# Mutating a nanobody against bacterial IMP dehydrogenase

The target is bacterial inosine-5'-monophosphate dehydrogenase: MKVKDFMTTNVAYVTPNTPVVEIAKIMKDKNVGSVPVLDGDKVVGIVTDRDIVLRDIAFGKNPNEVLAKDVMTVGVTTANPNMDIHDAARIMAEKQVRRLPVVENGRLVGMLAIGDIAVESKLADDAGEALSDISKPTHILYY

The starting nanobody, numbered sequentially like the target, is: DVQLVESGGGLVQPGGSLRLSCAASESLANLGALAWYRQGPGEQRELVAVIVRSDSTIYADSVKGRFTISRDNAKNMVYLLMSNLRPEDTAVYYCNRGSRPPWGQGTQVTVSS

Predicted starting complex, target first:
């Protein structure tokens, strides 16, 4: 099975100039901990709830004025839609991420979440391993 | 967020059939994996069936050959057709997009003579 079989399409995203308050509303409304940042068609970063806490709130900055580009994580690891789903699960484990942007020809085409791959018993073993690594007290979840 | 509402449960006799339905609040075409789970009395929730975007299906061994998962993207519906039901199929059945909280209220299936 491939990433495209398990990914969500029509993904909510923001631009580099989107205020943090609007990103937080998306996180609440979609029940997600991270939101990709697109400049045109290209993924340029991802904003996590952790990014907002550490880079906006902890500094006492106004979320109406702080922008996605000011808090986002850059150098985002992505998957492609034709990638084998077990390879994507391995990437998520190695990179310590629960959500993986899916990119084809430089454009965001979907989002893969760790919960999406846990539904298949074979994939549940891979997802269980990734969740175990992420849950360790010394590990930092990047997104 | 996507809401998934289960229905179609009821009381059936052993060997009977039942079709469960799951109505989605957003287009199923945008979702990847869709699944049915069940939770029996005093038991943990267990995966029953999965359908993915390509319409490939996966079944728990305990239901393979008896249950059929399907979807209708035009109606935004996921179905679980249960045949040759047994008392051990008695459970609350849940529809979910993967294994993601929150869970719906589910629909009760009771198989009893």
């Amino acid at each position: 099975m491939k990433v495209k079989d398990f990914m969500t399409t029509n993904v909510a995203y923001v631009t580099p100039n989107t205020p943090v308050v609007e990103i937080a509303k998306i996180m609440k409304d979609k029940n997600v901990g991270s939101v990709p940042v697109l400049d045109g068609d290209k993924v340029v970063g991802i904003v996590t709830d952790r990014d907002i806490v550490l880079r906006d709130i902890a500094f006492g900055k106004n979320p109406n004025e702080v922008l996605a580009k000011d808090v986002m994580t850059v150098g985002v690891t992505t998957a492609n839609p034709n990638m084998d789903i077990h390879d994507a699960a391995r990437i998520m484990a190695e990179k310590q991420v629960r959500r993986l942007p899916v990119v084809e020809n430089g454009r965001l085409v979907g989002m893969l979440a760790i919960g999406d791959i846990a539904v298949e018993s074979k994939l549940a073993d891979d997802a269980g391993e990734a969740l175990s690594d992420i849950s360790k007290p010394t590990h930092i979840l990047y997104y | 967020d996507v809401q998934l509402v289960e229905s179609g449960g009821g009381l059936v006799q052993p060997g009977g059939s039942l079709r469960l339905s799951c109505a989605a609040s957003e287009s199923l075409a945008n979702l990847g994996a869709l699944a049915w789970y069940r939770q029996g009395p005093g038991e943990q929730r267990e995966l029953v069936a999965v359908i993915v975007r390509s319409d490939s299906t996966i079944y728990a061994d305990s239901v393979k050959g008896r249950f059929t998962i399907s979807r209708d993207n035009a109606k935004n519906m996921v179905y679980l057709l249960m045949s040759n039901l047994r008392p051990e199929d008695t459970a609350v059945y849940y529809c979910n997009r993967g294994s993601r909280p929150p869970w719906g209220q589910g629909t009760q299936v009771t198989v009893s003579s």

No experiment stands behind these structures or binding outcomes; all are computed predictions.

## Arg53Phe

Problem: In the binder's CDR2, Arg53 hydrogen-bonds to the backbone of target Lys4, Asp5 and Met7. Evaluate Arg53Phe: better predicted binder, worse, or equivalent?

Solution: Far worse, with no reliable bound structure. Phenylalanine's side chain cannot donate hydrogen bonds, which probably costs an anchor. The starting design remains the baseline.

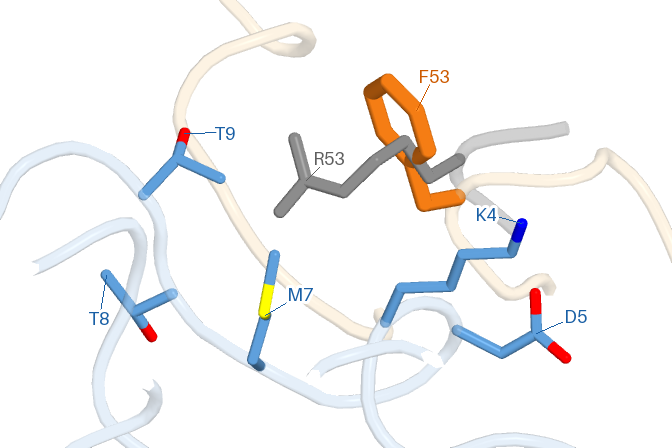
Arg53Phe beside target Lys4, Asp5 and Met7, with the old side chain gray, the new orange and target residues blue. The close-ups each come from a single predicted structure, whose polar contacts are dashed; the description keeps to bonds found in a majority of the models.

## Ser54Arg + Gly98Asn

Problem: Binder Ser54 hydrogen-bonds to target Asp5, while Gly98 in CDR3 grazes target Gly115, Asp116 and Val119. How does Ser54Arg + Gly98Asn alter recognition?

Solution: Predicted recognition worsens, and the candidate's placement is uncertain. Either larger side chain might crowd the interface.

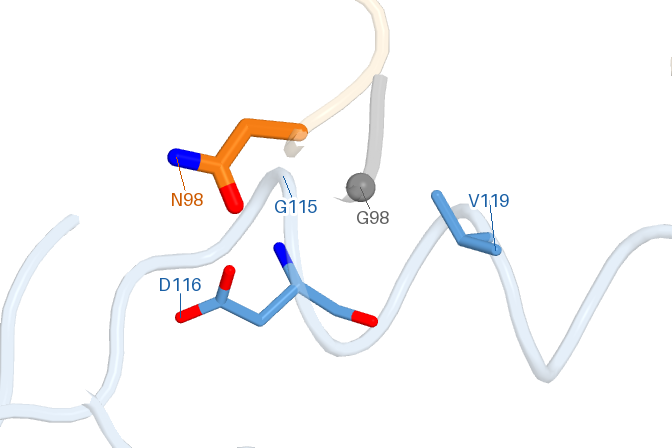
Gly98Asn beside target Gly115, Asp116 and Val119.

## Asn30Glu + Val50Thr + Arg53Tyr

Problem: Binder Asn30, in CDR1, hydrogen-bonds to target Thr9; binder Val50 rests against target Val119; binder Arg53 holds the target backbone. Could you say whether Asn30Glu + Val50Thr + Arg53Tyr is favourable?

Solution: No, it is predicted to be highly unfavourable, and no convincing complex emerges. Losing arginine may contribute again, though the mutations cannot be separated.

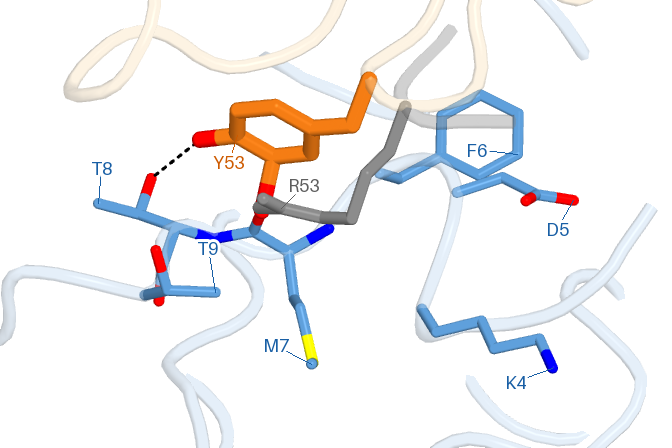
Arg53Tyr beside target Lys4 through Thr9.

## Ala29Gln + Asn30Asp + Val52Phe

Problem: Binder Ala29 brushes target Thr9, which binder Asn30 hydrogen-bonds to, and binder Val52 nestles against target Met1, Asp5 and Phe6. Is binding enhanced by Ala29Gln + Asn30Asp + Val52Phe?

Solution: No, predicted binding is greatly diminished, without a dependable pose. Phenylalanine may be too bulky here, but the CDR1 changes could also matter.

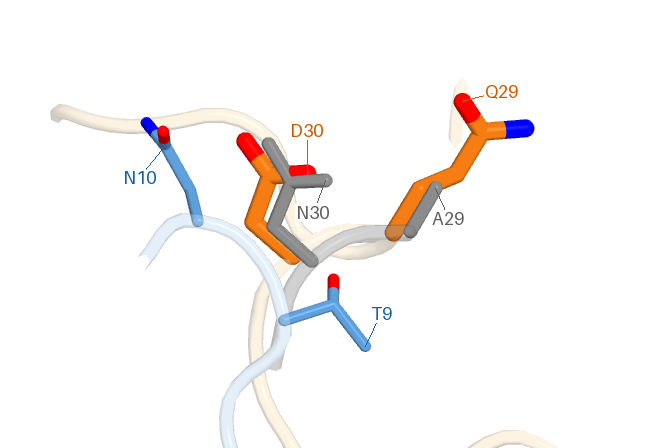
Asn30Asp + Ala29Gln beside target Thr9 and Asn10.

## Val52Ile + Ile58Lys

Problem: In CDR2, Val52 contacts target Met1, Asp5 and Phe6, while binder Ile58 lies against target Met1 and Glu120. Is the interaction likely to be reinforced by Val52Ile + Ile58Lys?

Solution: Yes, reinforcement is predicted, and this candidate becomes the baseline. Both positions keep their partners, and binder Lys58 adds a salt bridge to target Glu120. That pairing, perhaps with fuller packing by isoleucine, seems to outweigh hydrogen bonds lost at binder Asn30 and Ser54.

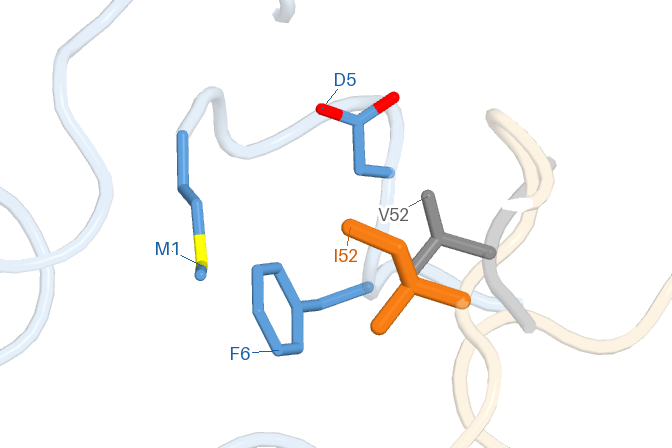
Val52Ile beside target Met1, Asp5 and Phe6.

## Asn30His + Ala35Tyr

Problem: Binder Asn30 hydrogen-bonds to target Thr9, and binder Ala35 scarcely reaches target Val119. How does binding shift, if at all, with Asn30His + Ala35Tyr?

Solution: Predicted binding hardly shifts, so the baseline stays. Histidine preserves the bonds to target Thr9, while tyrosine meets target Val119 and hydrogen-bonds to the Asp116 backbone. Lost contacts with target Lys122 may offset these gains.

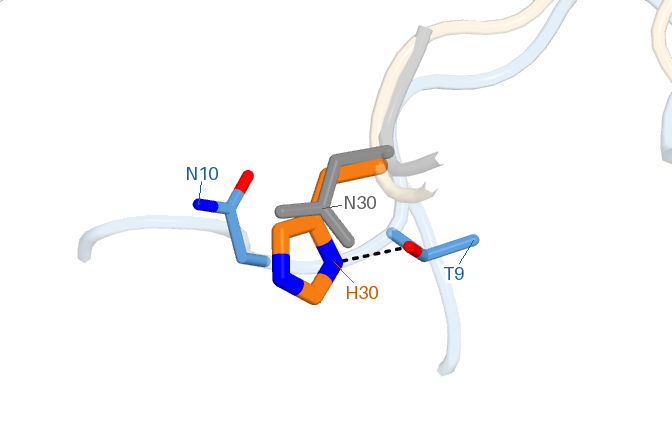
Asn30His beside target Thr9 and Asn10.

## Ala29Lys + Gly32Pro + Gly98Ser

Problem: Binder Ala29, Gly32 and Gly98 lightly touch the target around Thr9, Phe6 and Asp116, respectively. Evaluate Ala29Lys + Gly32Pro + Gly98Ser: better binder, worse, or equivalent?

Solution: A far worse predicted binder, with no trustworthy pose. The glycines may allow a close approach or backbone shapes that other residues resist.

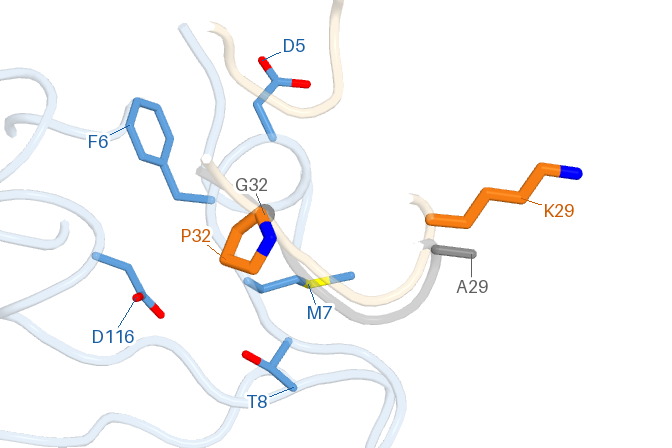
Gly32Pro + Ala29Lys with target Asp5 through Thr8 and Asp116.

## Ile52Arg

Problem: Binder Ile52 sits against target Met1, Asp5 and Phe6. How does Ile52Arg alter recognition?

Solution: Modelled recognition worsens sharply. Arginine gains a salt bridge to target Glu120 and still meets Met1 and Phe6, but no longer presses against Asp5. This partly hydrophobic patch probably prefers a compact nonpolar side chain, even with a charged partner nearby.

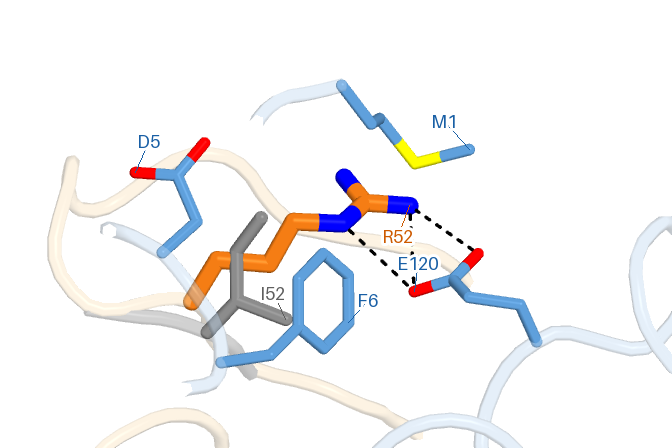
Ile52Arg beside target Met1, Asp5, Phe6 and Glu120.

## Asn30Gly + Lys58Pro + Ser99Ala

Problem: Binder Asn30 bonds to target Thr9, binder Lys58 pairs with target Glu120, and binder Ser99 hydrogen-bonds to target Gly115 and Lys122. Is Asn30Gly + Lys58Pro + Ser99Ala a favourable change?

Solution: No, the prediction is strongly unfavourable. The backbone bond to target Thr9 survives, but these positions lose their other hydrogen bonds and the salt bridge, which plausibly explains the drop.

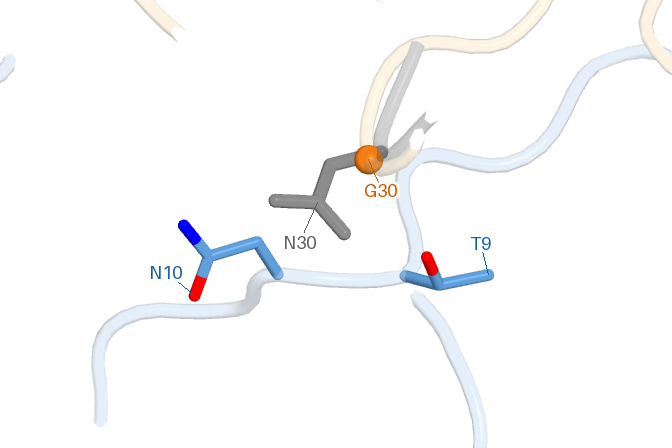
Asn30Gly beside target Thr9 and Asn10.

## Ala33Leu + Arg53Ser + Ser99Tyr

Problem: Binder Ala33 skims target Asp5, Phe6, Asp116 and Val119; binder Arg53 grips the target backbone; binder Ser99 bonds to target Gly115 and Lys122. Is binding enhanced by Ala33Leu + Arg53Ser + Ser99Tyr?

Solution: No, computed binding is much diminished, leaving no clear pose. Removing arginine is a likely contributor, and the larger residues may add crowding.

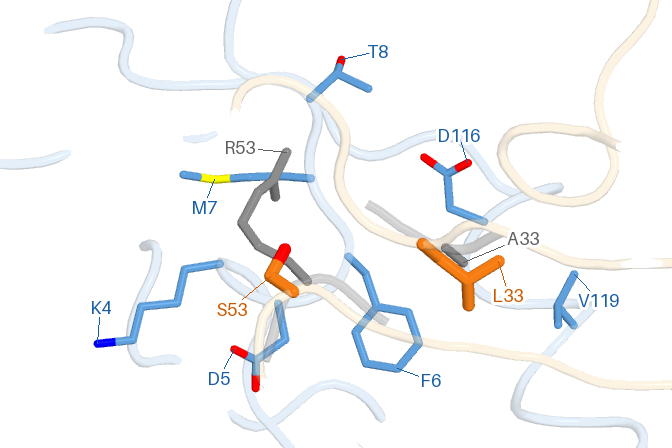
Arg53Ser + Ala33Leu with target Lys4 through Thr8, Asp116 and Val119.

## Gly32Leu + Ile52Val + Gly98Asp

Problem: Binder Gly32 and Ile52 both adjoin target Asp5 and Phe6, while binder Gly98 lies near target Asp116. Is Gly32Leu + Ile52Val + Gly98Asp likely to reinforce the interaction?

Solution: No, it is predicted to undermine it severely, and the pose is unresolved. The starting design accommodates valine, so suspicion falls on the glycine replacements, including an acid that target Asp116 could repel.

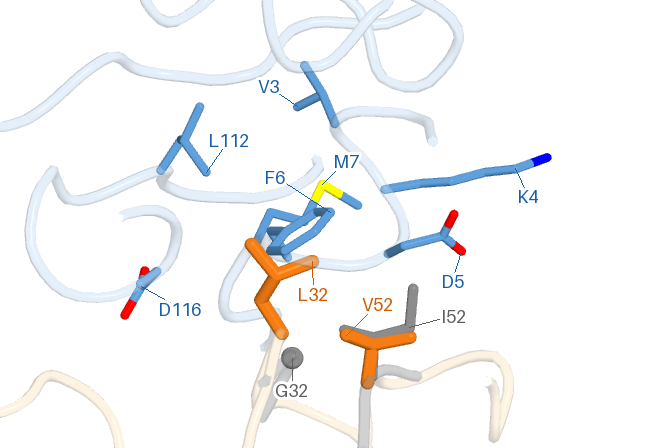
Ile52Val + Gly32Leu laid onto the baseline's pose, with target Asp5, Phe6, Met7 and Asp116.

## Arg53Val + Pro102Ser

Problem: Binder Arg53 bonds to the backbone of target Lys4, Asp5 and Met7, and binder Pro102 grazes target Asn31. How does binding shift, if at all, with Arg53Val + Pro102Ser?

Solution: Predicted binding shifts downward. Valine retains the contacts with target Asp5 but loses the bonds to Lys4 and Met7, a likely cost. Serine still only grazes target Asn31, though other CDR3 contacts rearrange.

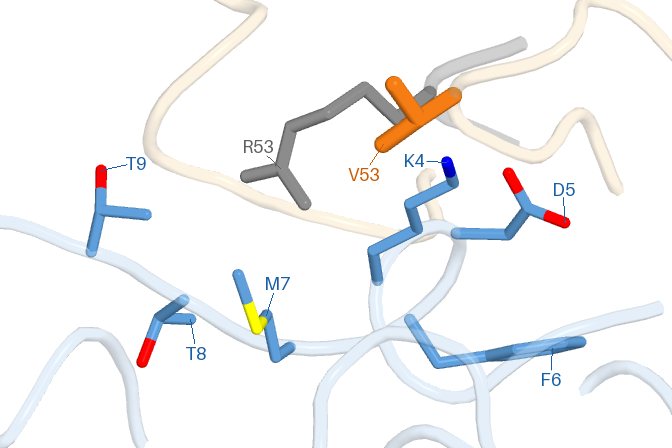
Arg53Val beside target Lys4 through Thr9.

## Ala33Pro + Ser99Asp + Pro101Arg

Problem: Binder Ala33 sits loosely by target Phe6, Asp116 and Val119; binder Ser99 bonds to target Gly115 and Lys122; binder Pro101 brushes target Asn31. Evaluate Ala33Pro + Ser99Asp + Pro101Arg: better binder, worse, or equivalent?

Solution: A better predicted binder, and all three mutations join the baseline. Proline fits against target Phe6, Asp116 and Val119, aspartate forms a salt bridge with target Lys122, and arginine's backbone hydrogen-bonds to target Asn31. Any of these could contribute.

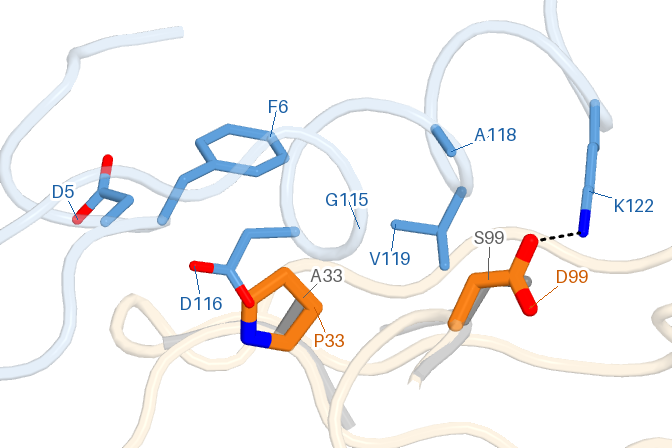
Ser99Asp + Ala33Pro with target Phe6, Gly115, Asp116, Val119 and Lys122.

## Tyr59Trp + Arg97Tyr + Pro102Ser

Problem: Binder Arg97 hydrogen-bonds to target Thr8, while binder Tyr59 and Pro102 just reach target Leu123 and Asn31, respectively. How does Tyr59Trp + Arg97Tyr + Pro102Ser alter recognition?

Solution: Predicted recognition worsens. Tryptophan stays peripheral, and neither other replacement keeps a lasting contact. Losing the bond to target Thr8, along with binder Asp99's bond to target Gly115, may be responsible.

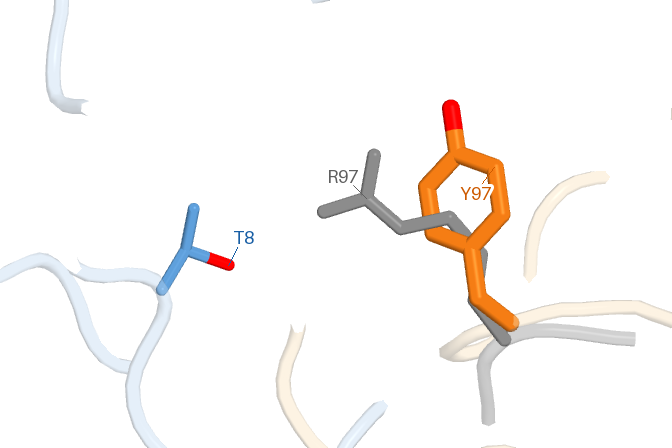
Arg97Tyr beside target Thr8.

## Pro33Tyr + Ile52Leu

Problem: Binder Pro33 lies against target Phe6, Asp116 and Val119, and binder Ile52 against target Asp5 and Phe6. Could you say whether Pro33Tyr + Ile52Leu favours binding?

Solution: No, it is predicted to be very unfavourable. Both retain their partners, and tyrosine even hydrogen-bonds to target Asp116. However, binder Asp1 and Arg53 lose backbone bonds to target Asp29 and Asp5, suggesting that the new shapes displace the nanobody.

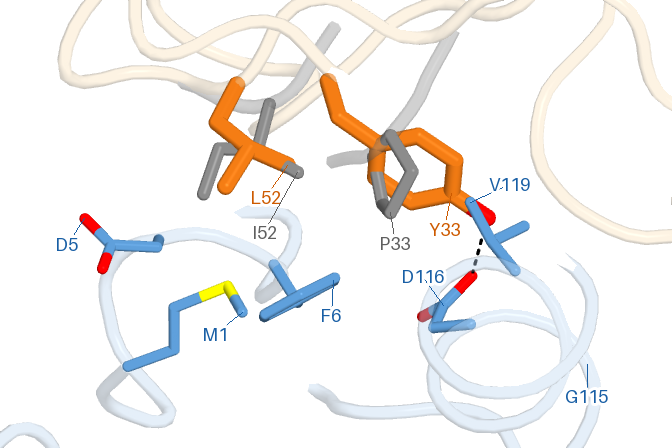
Pro33Tyr + Ile52Leu with target Met1, Asp5, Phe6, Asp116 and Val119.

## Asp99Glu

Problem: Binder Asp99 makes a backbone hydrogen bond with target Gly115 and a salt bridge with target Lys122. Is binding enhanced by Asp99Glu?

Solution: Yes, predicted binding is enhanced, and the mutation enters the baseline. Glutamate keeps both bonds and adds no contact, so the contacts alone do not explain the gain. Its extra length may reach the lysine with less strain.

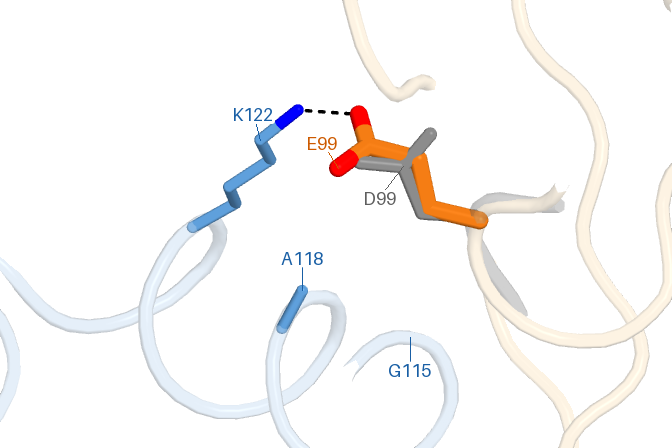
Asp99Glu beside target Gly115, Ala118 and Lys122.

## Pro33Ala + Glu99Leu

Problem: Binder Pro33 contacts target Phe6, Asp116 and Val119, and binder Glu99 pairs with target Lys122. Is the interaction likely to be reinforced by Pro33Ala + Glu99Leu?

Solution: No, it is expected to be greatly undermined. Alanine keeps close contact only with target Phe6, while leucine meets target Gly115 and Ala118 but forfeits the salt bridge. Both losses may matter.

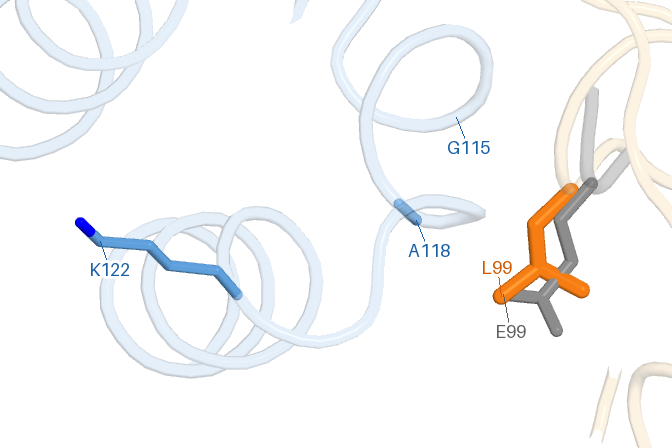
Glu99Leu beside target Gly115, Ala118 and Lys122.

## What this target wants from a binder

The best design carries Ala33Pro + Val52Ile + Ile58Lys + Ser99Glu + Pro101Arg and is predicted to bind far better than the start, with a confidently modelled interface: DVQLVESGGGLVQPGGSLRLSCAASESLANLGPLAWYRQGPGEQRELVAVIIRSDSTKYADSVKGRFTISRDNAKNMVYLLMSNLRPEDTAVYYCNRGERRPWGQGTQVTVSS

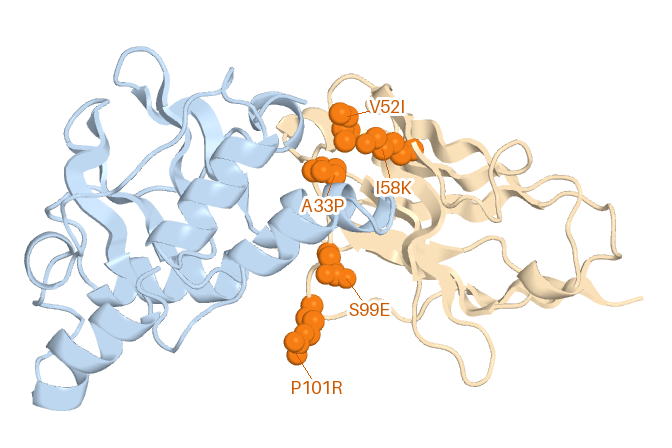
The final complex, with the target pale blue, the binder pale orange and side chains that differ from the start as orange spheres.

The predictions favour arginine at binder position 53, hydrogen-bonding to the backbone of target Lys4 and Met7; every candidate replacing it fares worse. Nearby, they favour moderately sized nonpolar residues, binder Pro33 and Ile52, against target Phe6. Binder Asn30 and Arg97 supply hydrogen bonds to target Thr9 and Thr8, with histidine apparently tolerated at 30.

Along the target's helical stretch, they favour complementary charges: binder Lys58, Glu99 and Arg100 opposite target Glu120, Lys122 and Asp116, respectively. Binder Leu47 and Val50 cover hydrophobic target Val119 and Leu123, while binder Asp1 and Arg101 use their backbones to engage target Asp29 and Asn31. Among the gains, only glutamate over aspartate at 99 is isolated by a single mutation.

The predictions disfavour arginine at binder position 52. Less certainly, because the evidence comes from combined mutations, they also disfavour bulky residues at 33, replacing Gly32 or Gly98, and giving up the salt bridges at 58 and 99.